Editing a minibinder against ArdA

The binder covers a surface of the bacterial antirestriction protein ArdA formed by two parts of its chain. Near the N-terminus, a helix and its flanking loops offer aromatic rings, arginines and exposed backbone. Near the C-terminus, another helix and a tryptophan form a hydrophobic patch.

Target sequence: MISFPLRREHTFQYCLDYFRYFLPSSGNLTSNGEYMADIVRDSGHEWNDFFIFAASGTDDFAYSAFRSQIEAMANVDDGTFRYADNEREGNLYFLEQDGGVHSGEYAMEYFYNGLCWIWQ

The 64-residue starting binder: MSKIKDYPDNMVLLDTFEDDDGEEYLMMVVRKENGDLVPVYIKLKDVETPEEFEKKLEELINEQ

Folding the sequences together gives this model.
């Protein structure tokens, strides 16, 4: 039932026009990083217009697919995604929660951590 | 066209989801000037244009 912006192409495209910060915690649209990069390139946004602070629990049933998508995005070598833990140097970061499972409680922790990171 | 608009630094996309009727929603948080964090849910079909998005966001933030 719950969809995630990195899970649906049209939703990700839409949100790139309105949001700078994204806190995805699950989802897998594709393991093809170039496909994800095309969405950004077609949007006309630059790498420093947005930041994706991704998080997932290592025991979450969606972890492997989500991690694969994030890695594929990070491996695109034309600068569309730049892996870094700060927005001055990049726009994509993945924080793994050891032992975390697919639950609302862990999702709220990921949101809290991400919001603290964005708004310090 | 590359700069469609300035993004406010005070809003963050948390998730998207479908309700039981298949309607897509954005789940987001807006940080007000006083520091309060306001959860906001926007149905995608209600905000087809940037103007509708901004208007809907204002309505939802000011619900108090």
């Amino acid at each position: 039932m719950i969809s995630f912006p990195l899970r649906r192409e049209h939703t990700f495209q839409y949100c790139l026009d309105y949001f700078r910060y994204f806190l995805p915690s699950s989802g897998n649209l594709t393991s093809n990083g170039e496909y994800m990069a095309d969405i950004v390139r077609d949007s006309g946004h630059e790498w420093n217009d947005f930041f994706i602070f991704a998080a997932s629990g290592t025991d979450d049933f969606a972890y492997s697919a989500f991690r694969s998508q994030i890695e594929a995005m990070a491996n695109v070598d034309d600068g569309t995604f730049r892996y870094a833990d700060n927005e001055r140097e990049g726009n994509l970061y993945f924080l793994e929660q050891d032992g975390g499972v697919h639950s609302g409680e862990y999702a709220m922790e990921y949101f809290y951590n991400g919001l603290c990171w964005i708004w310090q | 066209m590359s700069k469609i608009k300035d993004y406010p630094d005070n809003m963050v996309l948390l998730d998207t989801f479908e309700d039981d009727d298949g309607e897509e929603y954005l789940m987001m948080v807006v940080r007000k000037e006083n520091g309060d964090l306001v959860p906001v849910y926007i149905k995608l079909k209600d905000v087809e244009t940037p103007e509708e998005f901004e208007k809907k966001l204002e309505e939802l933030i000011n619900e108090q």

All structures and outcomes here are computed predictions, and none has been checked by experiment. Each round edits the baseline, meaning the best design so far. Edited residues always belong to the binder, and their partners are marked as the target's.

1. Phe17→His changes a first-strand residue that grazes target Met1 and Ser3, and Leu37→Phe changes a third-strand residue resting on target Trp119. Does the pair help predicted binding, hurt it, or prove neutral? Result: Neutral, so the baseline stays. His17 has no stable partner, while Phe37 keeps target Trp119 and adds Leu115. Binder Thr16 and Met27 lose contacts, which may offset the ring's wider reach.

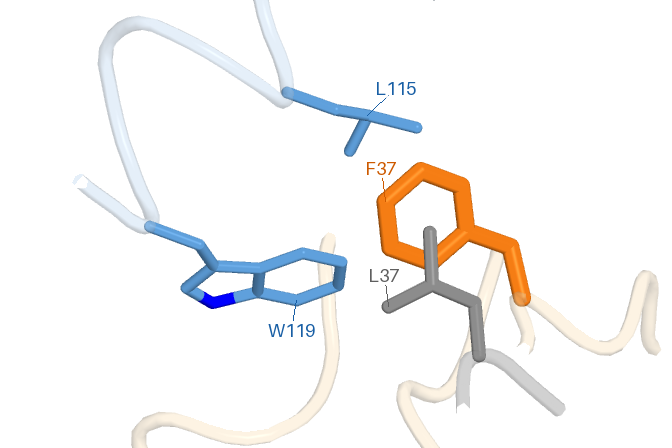
Leu37→Phe beside target Leu115 and Trp119, with the old side chain gray, the new one orange and target residues blue. In every panel, a dashed line is a polar contact in that particular model; the discussion ignores those that don't recur across predictions.

2. Pro8→Lys replaces a first-helix residue with no lasting target contact, and Met11→Leu replaces a first-strand residue touching target Phe19. Would I regret ordering this, going by the prediction? Result: No, modelled binding improves, and both edits enter the baseline. The binder shifts, with Leu11 still on target Phe19. Lys8 lies along target Asp17 through Arg20, hydrogen-bonds to the backbone of target Leu16, and pairs backbones with target Arg20. This anchoring plausibly contributes, though the round does not separate the edits.

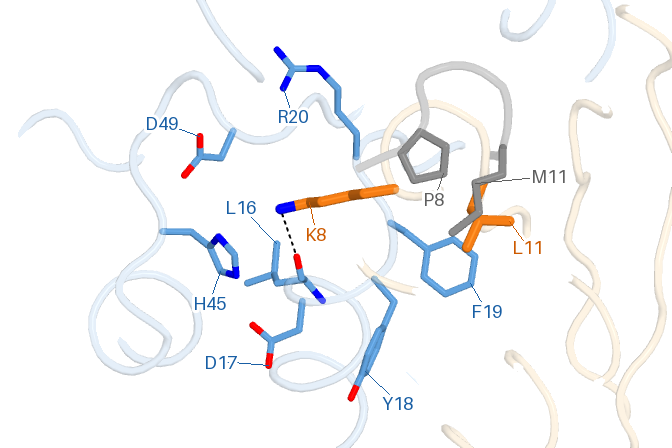
Pro8→Lys and Met11→Leu with target Leu16 through Arg20, His45 and Asp49.

3. Lys8→Met changes the residue bonded to target Leu16 and Arg20. Val12→Met changes a first-strand residue set among target Tyr21, Leu23, Leu115, Ile118 and Trp119. Does this variant lose predicted affinity? Result: Yes, a great deal, and the baseline stands. The binder cannot be placed reliably, leaving no contacts to interpret. Losing the lysine's amino group and crowding position 12 are both possible causes.

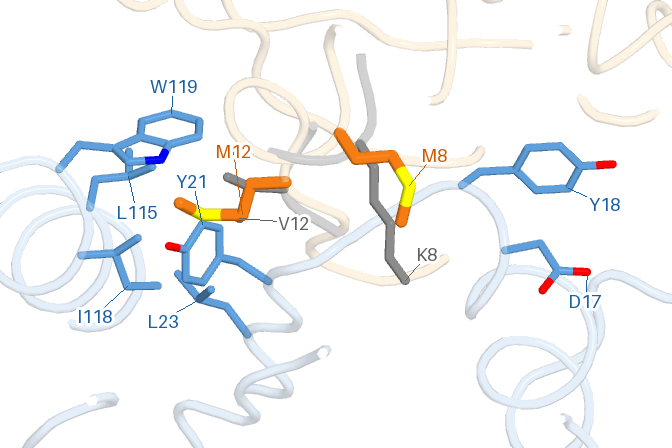
Val12→Met and Lys8→Met with target Asp17, Tyr18, Tyr21, Leu23, Leu115, Ile118 and Trp119.

4. Lys8→Leu alone replaces the side chain running along target Leu16 through Arg20. Is it predicted to help, hurt or be neutral? Result: It hurts, so Lys8 stays. Leu8 touches target Tyr18 and Phe19 but loses the hydrogen bonds to Leu16 and Arg20. The site appears to favor lysine's long reach and polar tip over a purely hydrophobic group.

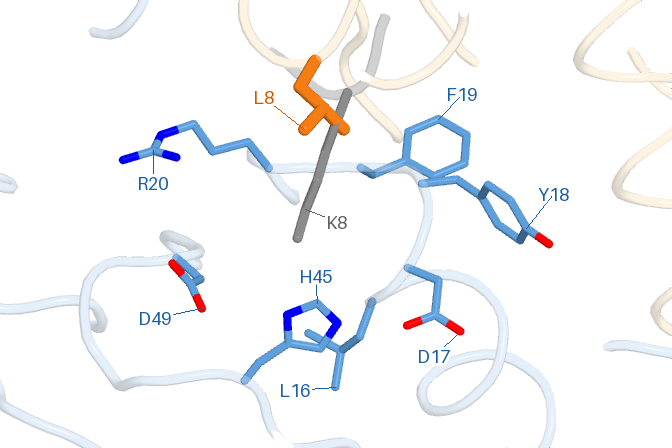
Lys8→Leu with target Leu16 through Arg20, His45 and Asp49.

5. Leu14→Met alters a first-strand contact with target Leu23 and Phe111, and Arg31→Val alters a second-strand contact with target Trp119. Is this an order I would regret? Result: Probably, since predicted binding worsens, and neither edit is kept. Val31 still meets target Trp119. Met14 keeps target Phe111 but trades its packing against Leu23 for a backbone hydrogen bond. Branched leucine may fit this patch better, although either edit could be responsible.

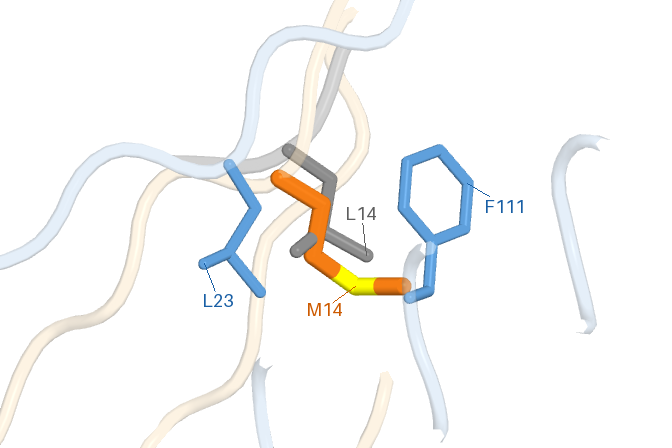
Leu14→Met beside target Leu23 and Phe111.

6. Glu24→Asp and Leu26→Ser both shorten second-strand side chains. In this baseline, Glu24 forms a salt bridge with target Arg7, and Leu26 has no consistent partner. Is affinity expected to fall? Result: Yes, and the baseline is unchanged. Asp24 loses the bridge, perhaps because the same charge now has less reach, and Ser26 only brushes target Thr11. Serine might also support the binder's sheet less well.

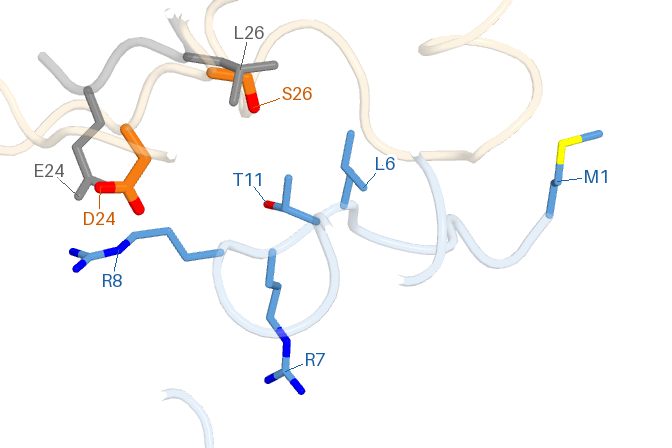
Glu24→Asp and Leu26→Ser with target Met1, Leu6, Arg7, Arg8 and Thr11.

7. Val12→Ala trims the side chain surrounded by target Tyr21, Leu23, Leu115, Ile118 and Trp119. How does it rate in the prediction: helpful, harmful or neutral? Result: Helpful, and Ala12 joins the baseline. Alanine touches just target Tyr21 and Trp119, but binder Asp9 now rests against target Arg20, and binder Leu11 gains a backbone hydrogen bond to that arginine. A smaller side chain probably lets the strand settle more comfortably, even while touching less itself.

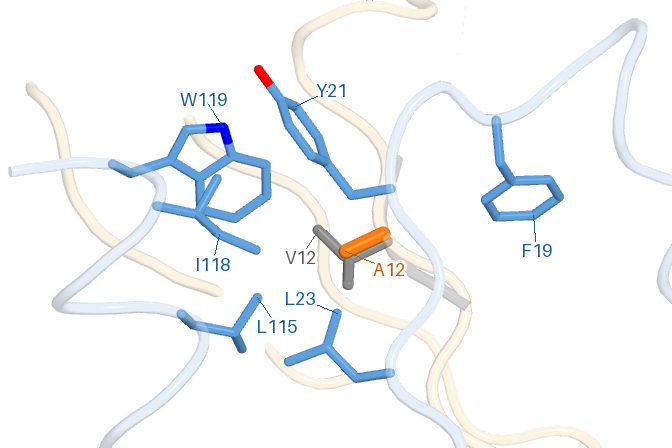
Val12→Ala among target Phe19, Tyr21, Leu23, Leu115, Ile118 and Trp119.

8. Val29→Pro changes a second-strand residue against target Leu115 and Trp119. Glu54→Ile changes a second-helix residue that touches and hydrogen-bonds to target Tyr18. Would I regret ordering the pair? Result: Probably, as modelled binding is far worse, and both are dropped. The binder moves, Pro29 retains only target Leu115, and Ile54 meets target Tyr18 without the hydrogen bond. Proline lacks a backbone NH and may distort the strand, though the lost polar contact could matter too.

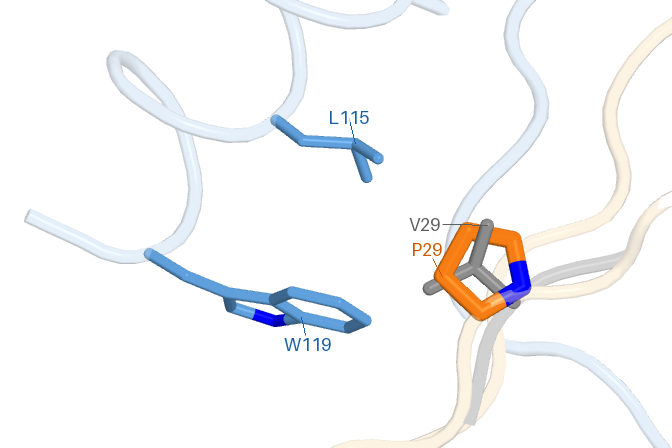
Val29→Pro beside target Leu115 and Trp119.

9. Met28→Phe replaces a second-strand residue on target Phe19, and Glu48→Lys reverses the charge of a loop residue skimming target Phe4 and Pro5. Does the variant lose predicted affinity? Result: No, it gains, and both edits carry forward. Phe28 stays on target Phe19, while Lys48 has no steady partner. The binder resettles, bringing its Leu13 and Thr16 onto target Pro5 and its Leu14 onto target Leu23. Contact between aromatic rings is a plausible benefit, but the charge change may also contribute.

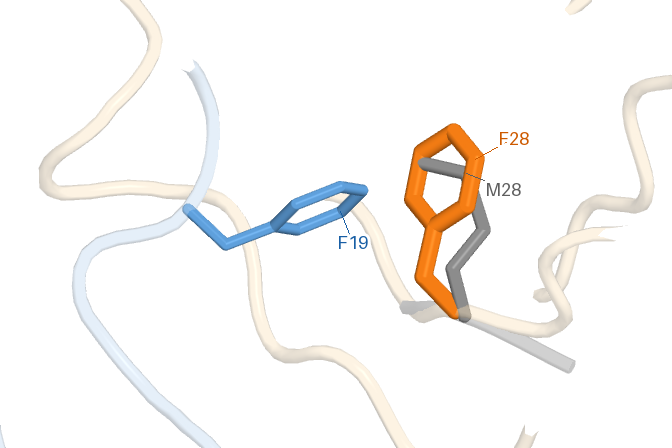
Met28→Phe beside target Phe19.

10. Val29→Tyr enlarges a residue touching target Leu115 and Trp119, while Leu37→Gly removes a side chain on that same tryptophan. Do they help, hurt or leave computed binding alone? Result: They are about neutral, and the baseline holds. Tyr29 keeps valine's partners, and Gly37 scarcely reaches target Trp119. As the binder shifts, its Arg31 hydrogen-bonds to the tryptophan's backbone, while its Glu18 loses a salt bridge with target Arg8. Gains and losses may cancel.

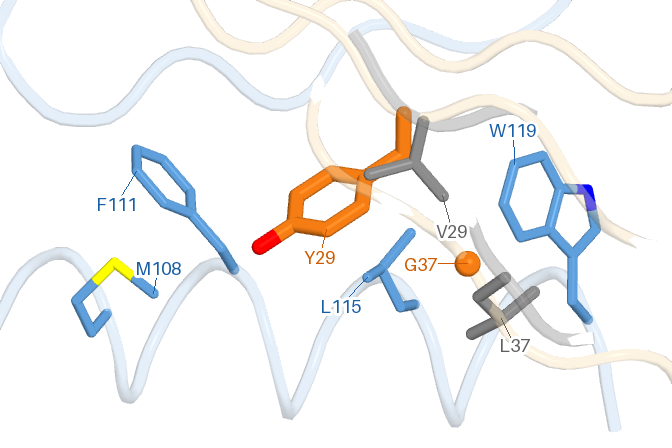
Val29→Tyr and Leu37→Gly with target Met108, Phe111, Leu115 and Trp119.

11. Leu14→Met and Met27→Gln change residues on neighboring strands that both touch target Phe111, with Leu14 also meeting target Leu23. Would ordering this be cause for regret? Result: Probably, because predicted binding weakens, so the baseline remains. Met14 reaches target Ala107, Met108 and Phe111 but leaves Leu23. Gln27 gives up target Phe111 and merely grazes Met108. A polar amide likely covers that ring poorly, and Met14 has now appeared in two losing pairs, though never alone.

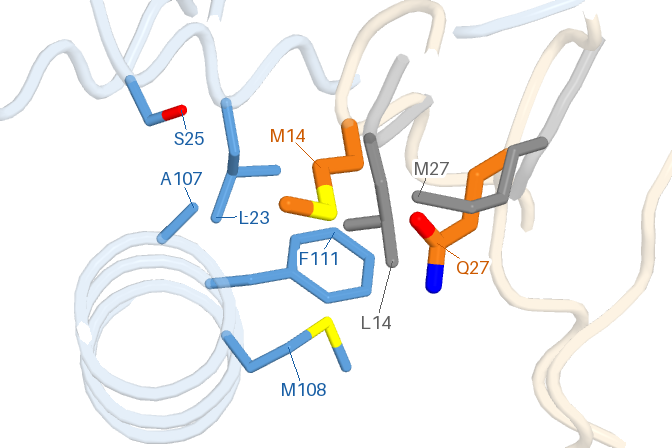
Leu14→Met and Met27→Gln with target Leu23, Ser25, Ala107, Met108 and Phe111.

12. Leu26→Phe enlarges a residue now nestled against target Tyr14, Cys15 and Phe19. Phe53→Met replaces a second-helix ring lying on target Tyr18 and Phe19. Is modelled affinity lost? Result: Yes, by a large margin, and neither edit survives. The binder shifts and both positions abandon their partners, with Phe26 meeting target Thr11 and Met53 meeting target Phe4. This aromatic patch seems to demand particular shapes as well as hydrophobicity.

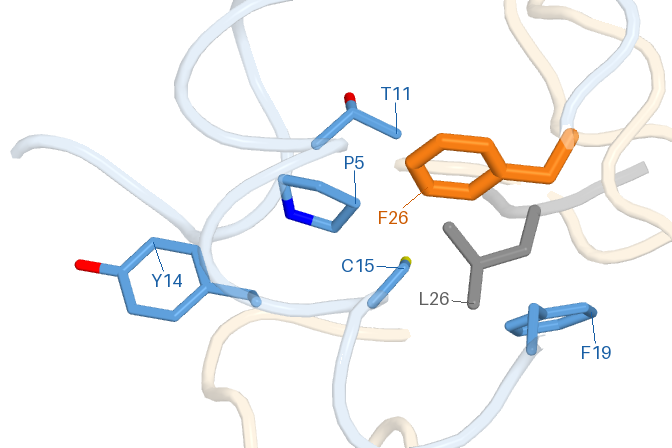
Leu26→Phe with target Pro5, Thr11, Tyr14, Cys15 and Phe19.

13. Ile4→Ala shrinks a first-helix residue on target Tyr18, and Glu24→Gln removes the charge from a residue now hydrogen-bonded to target Thr11. Is the predicted effect helpful, harmful or neutral? Result: Harmful, and the baseline stays. Ala4 still touches target Tyr18, but Gln24 loses the bond and only skims target Arg8. Binder Leu26 also leaves target Tyr14. Either thinner hydrophobic cover or the missing acid could explain the decline.

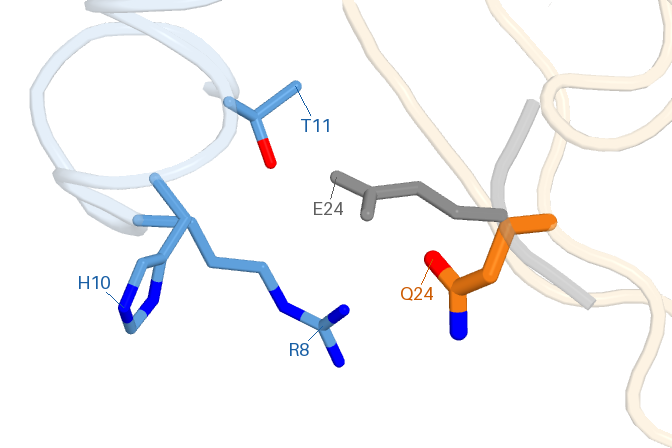
Glu24→Gln near target Arg8, His10 and Thr11.

14. Ala12→Ile enlarges a residue now touching only target Trp119, and Glu24→Ser shortens the partner of target Thr11. Would I regret this order? Result: Probably, as computed binding is much worse, and both edits are discarded. Ile12 reaches target Tyr21, Leu23, Leu115, Ile118 and Trp119, while Ser24 has no regular contact. Binder Lys8 and Leu11 lose their backbone bonds to target Arg20 and Tyr21, respectively. Bulk at position 12 may pry the backbones apart, consistent with rounds 3 and 7, though Ser24 may share the blame.

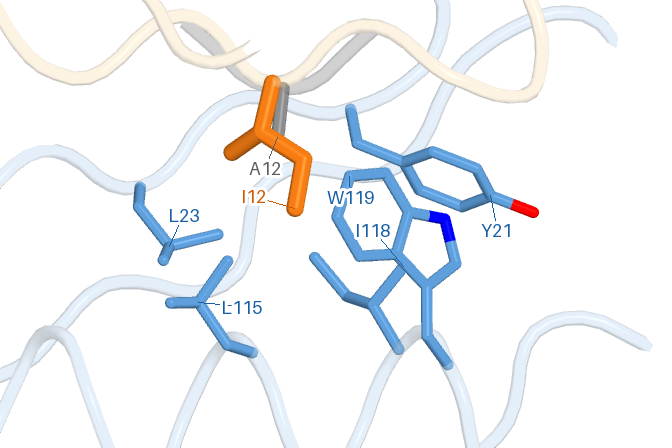
Ala12→Ile among target Tyr21, Leu23, Leu115, Ile118 and Trp119.

15. Lys8→Phe replaces the residue bonded to target Leu16 and Arg20, and Met27→Arg replaces a neighbor of target Phe111. Does predicted affinity drop? Result: Yes, so the baseline is retained. Phe8 spreads over target Asp17 through Arg20 and Asp49, keeping the backbone bond to Arg20 but losing the bond to Leu16. Arg27 leaves target Phe111 and just brushes Ile2. Broader contact apparently cannot make up for the lost hydrogen bond and hydrophobic cover.

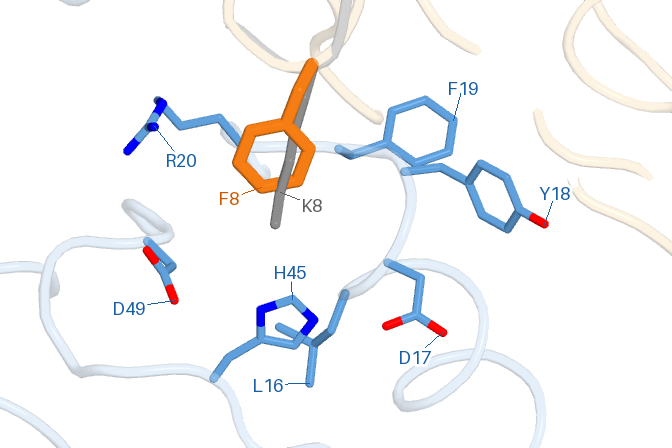
Lys8→Phe with target Leu16 through Arg20, His45 and Asp49.

16. Leu11→Met restores the original residue where leucine touches target Phe19 and pairs backbones with Tyr21. Thr16→Val removes a hydroxyl from a first-strand residue against target Pro5 and Thr11. Do these help, hurt or prove neutral in the model? Result: They hurt, and neither is adopted. Met11 keeps leucine's contacts and adds a backbone bond to target Arg20. Val16 loses target Pro5, and binder Leu26 loses target Tyr14. The lost packing may outweigh the added bond.

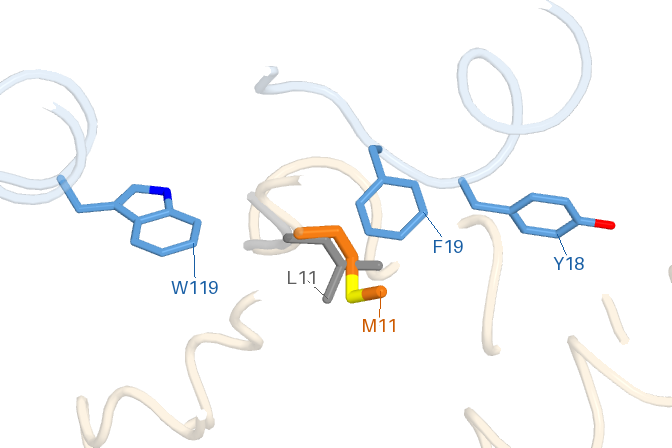
Leu11→Met with target Tyr18, Phe19 and Trp119.

17. Leu13→Gln changes a first-strand residue that touches target Pro5, Cys15, Phe19 and Phe22 and pairs backbones with Tyr21 and Leu23. Would I regret ordering it? Result: Not really, as predicted binding is about the same, though the baseline keeps leucine. Gln13 holds all those contacts except target Pro5, and the binder shifts, exchanging others elsewhere. The preserved backbone pairing may explain why a polar side chain is tolerated.

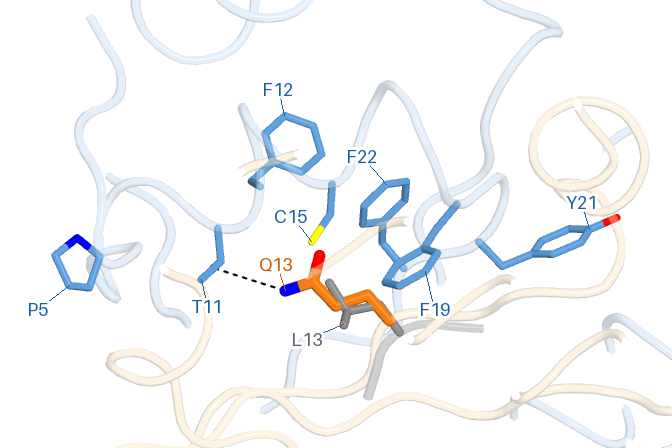
Leu13→Gln with target Pro5, Thr11, Phe12, Cys15, Phe19, Tyr21 and Phe22.

The best design overall comes from round 9 and carries Pro8→Lys, Met11→Leu, Val12→Ala, Met28→Phe and Glu48→Lys. Its predicted binding is far better than that of the starting design, and its interface is modelled with confidence.

Final sequence: MSKIKDYKDNLALLDTFEDDDGEEYLMFVVRKENGDLVPVYIKLKDVKTPEEFEKKLEELINEQ

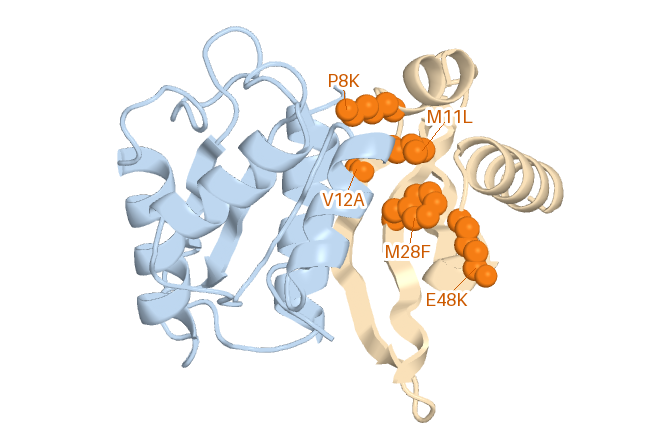
The whole final complex, with the target pale blue, the binder pale orange and side chains that differ from the start as orange spheres.

Against this surface of ArdA, the predictions favor a binder strand whose positions 11 and 13 pair with the backbone of target Tyr21 and Leu23. Between them, position 12 does best small, as alanine. Position 8 favors lysine, which can lie along the target while hydrogen-bonding to the backbone of its Leu16. Single-edit comparisons support both of these side-chain preferences.

Around that strand, the predictions favor well-fitted hydrophobic groups, although the evidence comes from paired edits. Binder Leu11, Leu26, Phe28 and Phe53 gather around target Phe19, binder Leu14 and Met27 cover target Phe111, and binder Val29 and Leu37 meet target Trp119. Acids line the edges, where binder Asp9 and Glu18 form salt bridges with target Arg20 and Arg8, and binder Glu24 hydrogen-bonds to target Thr11. Binder positions 13, 17, 29 and 37 show some tolerance for change.

The predictions argue against bulk at binder position 12 and hydrophobic replacements for Lys8. More tentatively, they disfavor polar residues at 27, proline at 29, replacing Glu24, and reshaping 26 and 53 together. A side chain that touches more of the target does not necessarily improve predicted binding, particularly when nearby hydrogen bonds are lost.